A proline sits in a loop of our target, two residues along from a tyrosine. That loop, a second loop and the neighboring helices form a largely hydrophobic site on an archaeal DUF59 domain-containing protein. We approach it with an 83-residue minibinder. Every structure and every effect on binding here comes from computation, with nothing measured.

The target sequence: MPMMTDLAEEVRKALAKLRNPVSNAPEIFLECDVVIEKMGENILHIILYARDPYSPKLLIYAEAAKRIASKTPGVAKVYVEVRNHFMAEQINLMLNG

The starting binder: SRDKEIKRAMSKFMNALMSLFMEAGLGNVKIPGLDFDPKKGEVTLEEIELPKGASKKAKKKAKRLKKVNKEVAKELKEIFKKN

A model of the two together, with the target as the first chain:
């Protein structure tokens, strides 16, 4: 049996695998400050703080974060929230509605 | 004000983008060339990748997003030209 690992850290590693093909940099972490909170045994809350309040890419990255985290073994439920974006409320409704 | 005008222009773009994503499914659309340069007021939209078998409505919204991008790019240029 593999050892139990910190789910938040496993998700953070998984998000970092989304790389810019030229710079080889982790795109989500370039565009956002990322906070991952454990809300229950297998439930995570990912908060993406936009560095650019007008960037349209926040929608793309929030969806990618939700998809990647949801596929991480041991994760049962993921809530993704965008902050510091001029349309954060609308994006969050779309993600969680 | 300049911030109000930028917000209005970018709202048009974001509403069109969200409309496409709602129609096609949020995880099914890829836009690898999407970028925004806040210093130049430039929004770049090169290619919209829809899933095979995308509905007529999704294709129509992708075309609309391209039109809105051209309109917003012009609006942003005018906003930045004033300053």
């Amino acid at each position: 049996m593999p050892m139990m690992t910190d789910l938040a850290e496993e998700v953070r590693k998984a998000l970092a695998k989304l790389r810019n093909p030229v710079s080889n940099a982790p795109e989500i972490f370039l565009e956002c400050d990322v906070v991952i909170e454990k809300m229950g045994e297998n439930i995570l809350h990912i908060i993406l703080y936009a560095r650019d309040p007008y960037s349209p890419k926040l929608l793309i990255y929030a969806e990618a974060a939700k998809r990647i985290a949801s596929k991480t073994p041991g994760v049962a439920k993921v809530y993704v929230e965008v902050r510091n974006h001029f349309m954060a409320e609308q994006i969050n409704l779309m993600l969680n509605g | 004000s300049r911030d109000k005008e930028i917000k209005r222009a970018m709202s048009k773009f974001m509403n069109a983008l969200m409309s496409l994503f709602m129609e096609a499914g949020l995880g099914n659309v890829k836009i690898p060339g999407l970028d925004f340069d806040p210093k130049k007021g430039e929004v770049t939209l090169e290619e919209i990748e829809l899933p095979k078998g995308a509905s007529k409505k999704a294709k129509k919204k992708a075309k609309r997003l391209k039109k809105v991008n051209k309109e917003v790019a012009k609006e942003l240029k005018e906003i930045f030209k004033k300053n």

At the outset, the binder's first helix lies across target Y54, P56, L59, I60, F86 and M94, helped by a loop and the second strand. Edits are always in the binder, and the residues they contact, numbered 52 and above, are the target's. Each design is compared with the parent, the best design so far.

## Design 1: positions 13 and 34

We begin with F to Y at position 13 and L to K at position 34, and predicted affinity decreases. Helix residue Y13 still rests on target P56. On the second strand, K34 gives up the leucine's packing on P56 for a backbone hydrogen bond to K57. Lost packing, or one lysine near another, may be the cost.

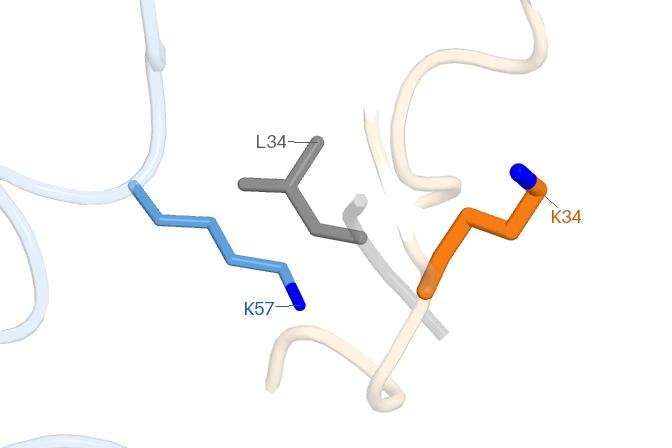
L to K at position 34 beside K57, the old binder laid onto the new pose, with the old side chain gray, the new orange and target residues blue. Only one of the repeated predictions is pictured each time, with dashes for its possible hydrogen bonds; the text counts only contacts that most of the models share.

## Design 2: positions 7, 22, 26 and 34

Next come K to V at position 7, M to W at 22, L to R at 26 and L to N at 34. The calculation strongly disfavors them and finds no reliable pose. In the parent, these residues cover target Y54, F86, M94, L59 and P56, so much of the nonpolar interface is disturbed at once.

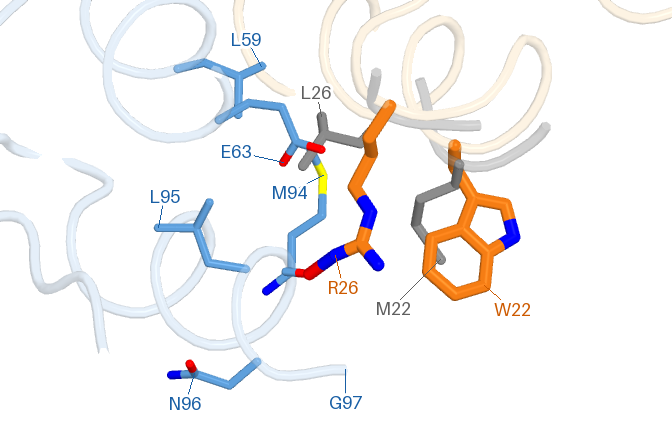
L to R at position 26 and M to W at 22, with target L59, E63, M94 and L95.

## Design 3: positions 6, 7, 21 and 22

With I to W at position 6, K to I at 7, F to W at 21 and M to L at 22, the design falls far behind in the prediction. Its placement is uncertain. Tryptophan may be too bulky where I6 meets target Y54, or where F21 meets L59 and I60.

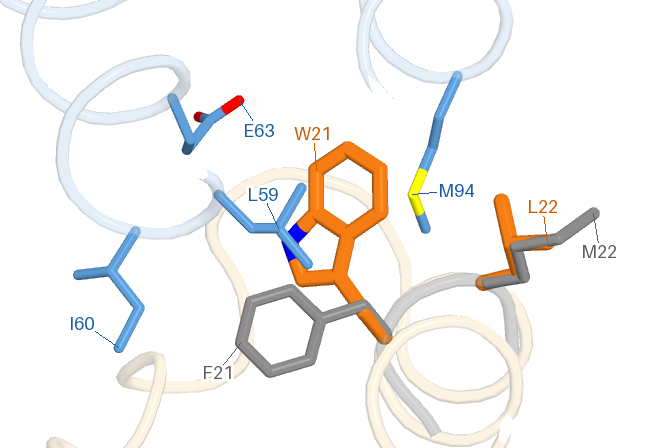
F to W at position 21 and M to L at 22, laid onto the parent's pose near target L59, I60 and M94.

## Design 4: positions 10 and 35

M to E at position 10, with D to N at 35, is predicted to impair binding severely. No convincing complex emerges. D35 only grazes target K57, while M10 lies against F86, so a charge forced against that ring is the likelier culprit.

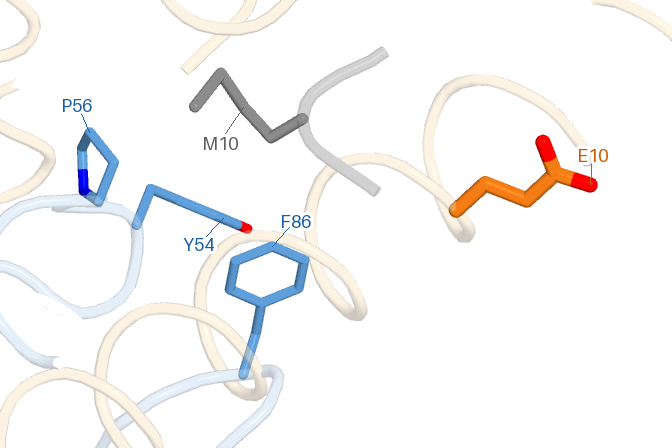
M to E at position 10, laid onto the parent's pose, with target Y54, P56 and F86.

## Design 5: positions 3 and 26

Now take D to A at position 3 and L to A at 26. Predicted affinity is essentially unchanged. Position 3 skims target Y54 either way. In the loop, A26 keeps E63 but lets go of L59 and M94, suggesting those contacts matter little in this parent.

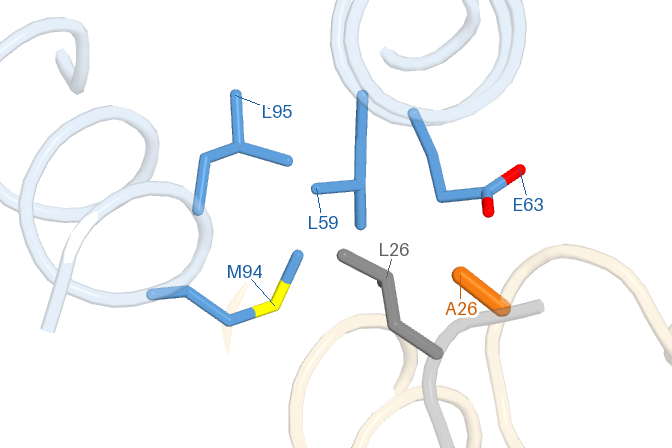
L to A at position 26, with target L59, E63, M94 and L95.

## Design 6: positions 14 and 27

For M to Q at position 14 and G to E at 27, the modelled interaction gets weaker. M14 packs among target P56, F86, M87 and I91. Q14 instead hydrogen-bonds to the P56 backbone and touches L59 in an altered pose, while loop residue E27 finds no lasting partner. The hydrogen bond seems a poor trade for hydrophobic burial.

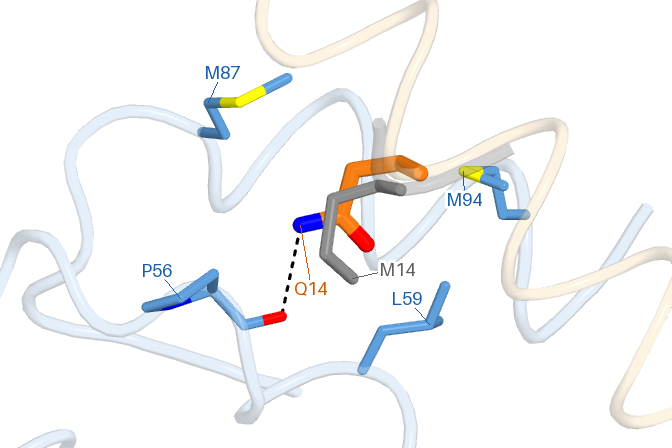
M to Q at position 14, the old binder laid onto the new pose, with target P56, L59 and M87.

## Design 7: positions 21 and 22

Here we have F to R at position 21 and M to I at 22. Predicted affinity drops sharply, and the binder cannot be placed with confidence. Arginine brings charge to where F21 covers target L59 and I60, a plausible cause, though isoleucine may also fit M94 poorly.

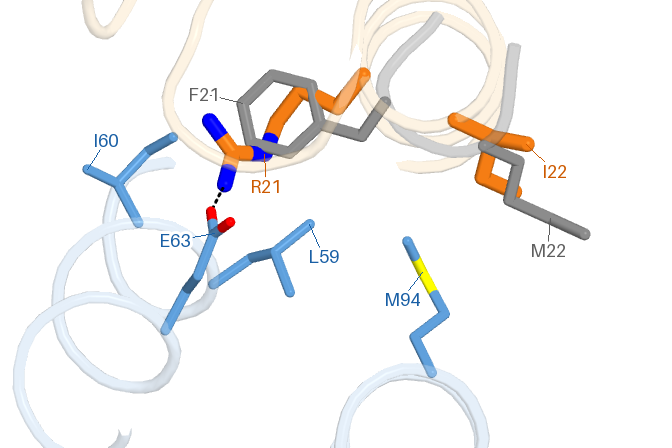
F to R at position 21 and M to I at 22, with target L59, I60 and M94.

## Design 8: positions 17 and 27

L to Y at position 17 and G to A at 27 come out behind in the prediction. Y17 keeps target L59 and adds I60, while A27 stays peripheral. But binder K7 loses F86, M14 loses I91 and L26 loses L59. Despite new contacts with Y54 and P56, the larger ring may unseat the helix.

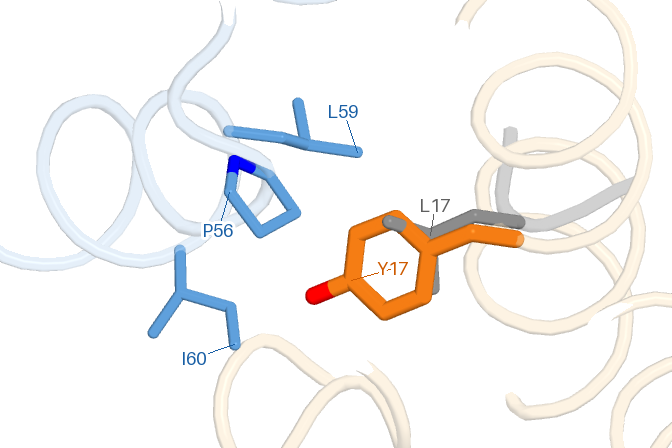
L to Y at position 17, with target P56, L59 and I60.

## Design 9: positions 11, 13, 14 and 38

This design combines S to K at position 11, F to Y at 13, M to F at 14 and P to I at 38. The modelled interaction gets stronger.

F14 nestles between the target's two loops, against S55, P56, H85, F86 and M87. Y13 keeps its packing on P56 and hydrogen-bonds to that backbone, which it does not do in design 1. Loop residue I38 reaches Y54 and P56, where proline only brushed D52, and K11 stays marginal. Elsewhere, binder D3 gains a hydrogen bond to Y54. Fuller enclosure of P56 may explain the gain, but no edit can claim it alone. All four carry forward into the new parent.

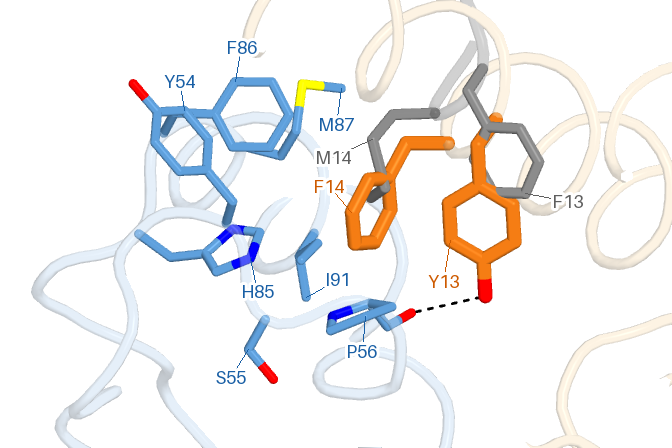
M to F at position 14 and F to Y at 13, with target S55, P56, H85, F86 and M87.

## Design 10: positions 32 and 34

P to R at position 32 and L to F at 34 are favored by the calculation. Position 32, on the first strand, has no stable target contact before or after. F34 keeps the parent's backbone hydrogen bond and packing with K57, and extends to I60. That added nonpolar cover is the visible explanation, though R32 could help indirectly. This becomes the parent.

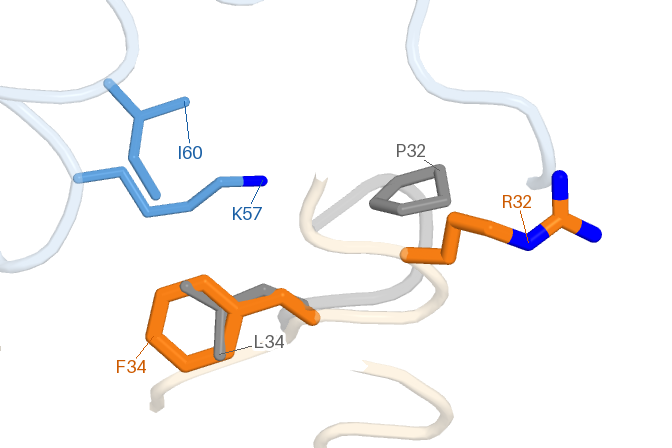
L to F at position 34 and P to R at 32, with target K57 and I60.

## Design 11: positions 10, 14, 21 and 34

We try M to F at position 10, F to H at 14, F to D at 21 and F to D at 34. The prediction puts this far behind, without a trustworthy pose. Three phenylalanines that cover target P56, F86, L59 and I60 turn polar or charged, probably stripping the interface of its hydrophobic core. F10 cannot be judged separately.

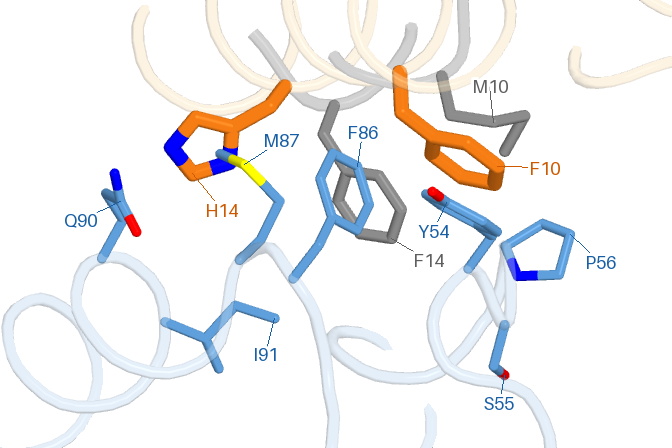
F to H at position 14 and M to F at 10, laid onto the parent's pose near target Y54, P56 and F86.

## Design 12: positions 26 and 35

After L to F at position 26 and D to E at 35, predicted affinity decreases. F26 trades target L95 for L59 and E63, keeping M94, and E35 forms a new salt bridge with K57. Yet binder Y13 loses its hydrogen bond, F14 leaves S55 and I38 leaves P56. Rearranging that central grip may outweigh the additions.

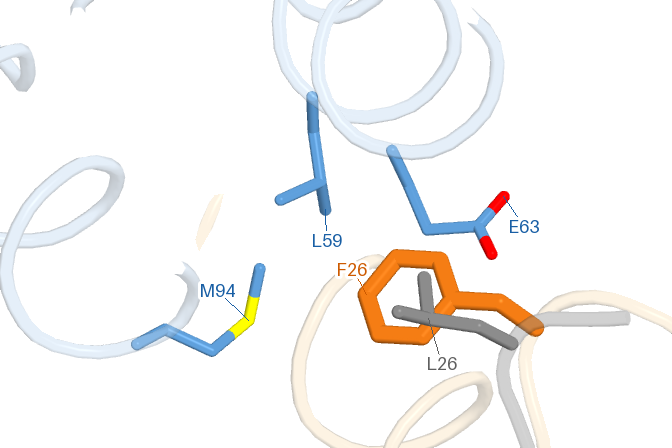
L to F at position 26, the old binder laid onto the new pose, with target L59, E63 and M94.

## Design 13: positions 26, 31, 34 and 36

The edits are L to A at position 26, I to T at 31, and F to L at both 34 and 36. The modelled interaction gets much weaker. A26 releases target M94 and L95, and L34 abandons K57 and I60 for P56. L36 stays on P56, and position 31 remains peripheral. Since design 5 tolerates A26, suspicion falls on the smaller strand residues, although the parent has changed since then.

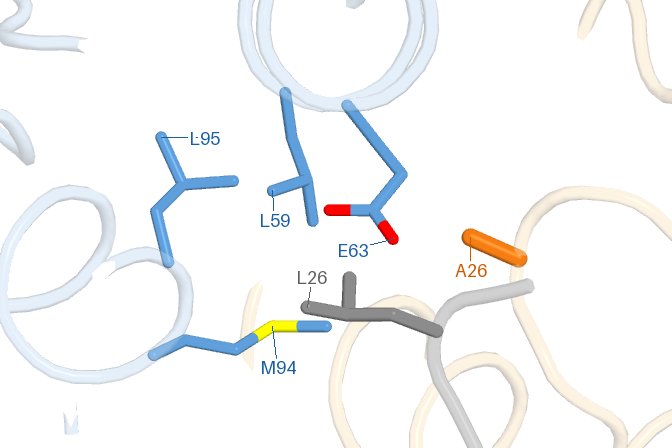
L to A at position 26, with target E63, M94 and L95.

## Design 14: positions 13 and 21

Consider Y to L at position 13 with F to L at 21. The pair is predicted to impair binding greatly. L13 hardly reaches target P56 and has no hydroxyl for the backbone hydrogen bond. L21 still meets L59, but binder L17 loses that contact and I38 loses P56. Being hydrophobic is apparently not enough without the rings' size and shape.

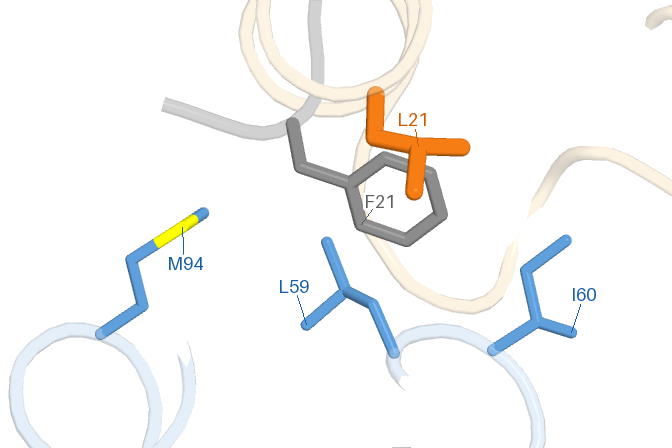
F to L at position 21, with target L59, I60 and M94.

## Design 15: positions 3 and 21

D to I at position 3 and F to Y at 21 are disfavored by the calculation. Y21 spreads from target L59 to E63 and M94. Meanwhile, I3 cannot keep the hydrogen bond to Y54, and binder I6 and M10 also leave that ring. Loosening around Y54 may cost more than the helix's other end gains.

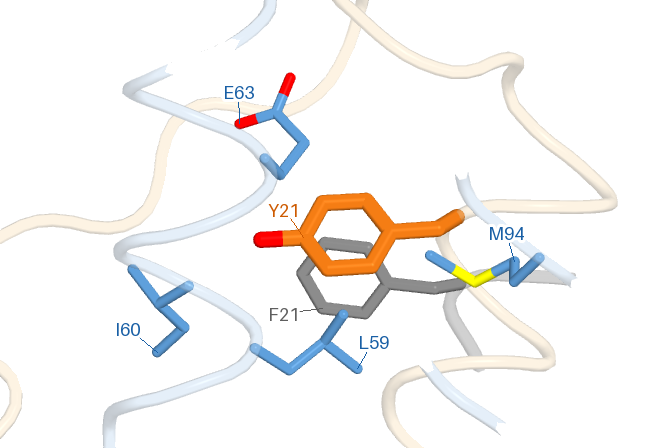
F to Y at position 21, with target L59, E63 and M94.

## Design 16: positions 6, 35, 36 and 38

With I to Q at position 6, D to Q at 35, F to L at 36 and I to L at 38, predicted affinity falls steeply. Q6 and L36 retain target Y54 and P56 respectively, and position 35 stays out of contact. L38 loses both Y54 and P56, and binder F34 slips off I60. Isoleucine's branching may matter, though the other edits cloud the comparison.

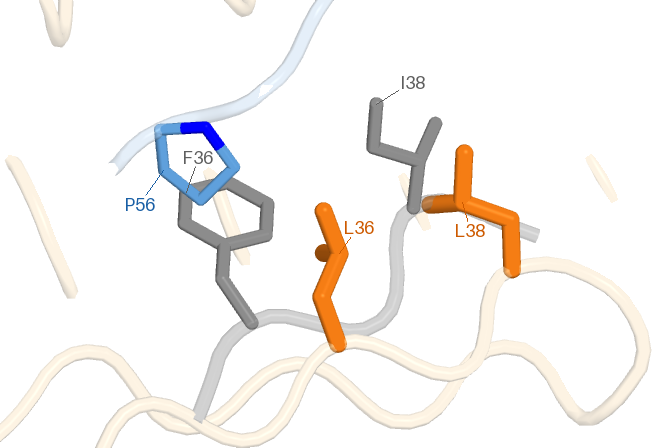
I to L at position 38 and F to L at 36 near target P56, the old binder laid onto the new pose.

## Design 17: positions 11, 17, 34 and 38

K to S at position 11, L to Q at 17, F to L at 34 and I to P at 38 come out far behind in the prediction. Q17 exchanges packing on target L59 for a hydrogen bond to the P56 backbone. The other edits restore starting residues: S11 is marginal, L34 only brushes K57 and P38 disengages. Again, a hydrogen bond seems unable to replace lost packing.

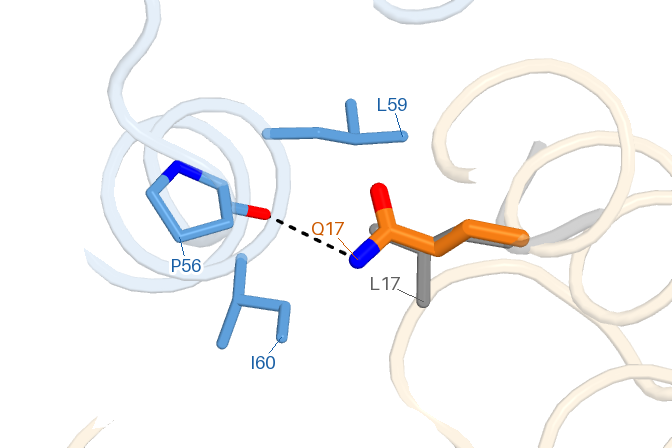
L to Q at position 17, with target P56, L59 and I60.

## Design 18: positions 11, 17, 21 and 38

Take K to S at position 11, L to Q at 17, F to M at 21 and I to V at 38. The calculation heavily disfavors this set. S11 changes little and M21 keeps target L59, but Q17 merely skims L59, and V38 no longer packs against Y54 or P56. Thinner hydrophobic cover on both patches probably explains the loss.

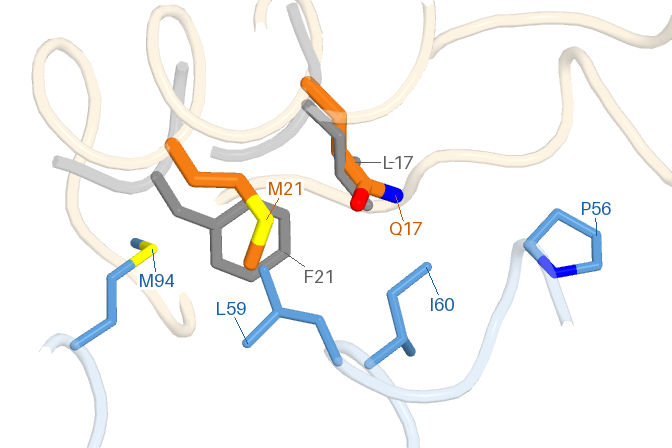
F to M at position 21 and L to Q at 17, with target P56, L59 and I60.

## What this target wants

The best overall is design 10, which carries K11, Y13, F14, R32, F34 and I38. It has a confidently modelled interface and comes out far ahead of the start in the prediction.

Its sequence: SRDKEIKRAMKKYFNALMSLFMEAGLGNVKIRGFDFDIKKGEVTLEEIELPKGASKKAKKKAKRLKKVNKEVAKELKEIFKKN

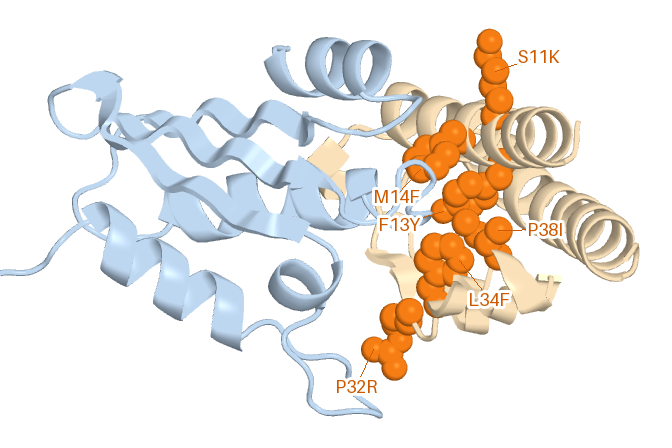
The whole final complex, target pale blue and binder pale orange, with side chains that differ from the start as orange spheres.

The predictions favor a close hydrophobic enclosure of target P56 and its neighbors. On the binder, that means phenylalanine at 14 between the two loops, tyrosine at 13 hydrogen-bonding to the backbone, methionine at 10, phenylalanine at 36 and isoleucine at 38. D3, I6 and K7 hold target Y54. Binder L17 and F21 cover L59, F34 spans K57 and I60, and M18, M22 and L26 meet the helix bearing M94.

The calculations argue against polar or charged side chains at 10, 14, 17 and 21, against shrinking the aromatic residues, and against extra bulk or salt bridges that come at the expense of packing around Y54 and P56. Because edits always come in groups, these preferences for individual positions remain inferences.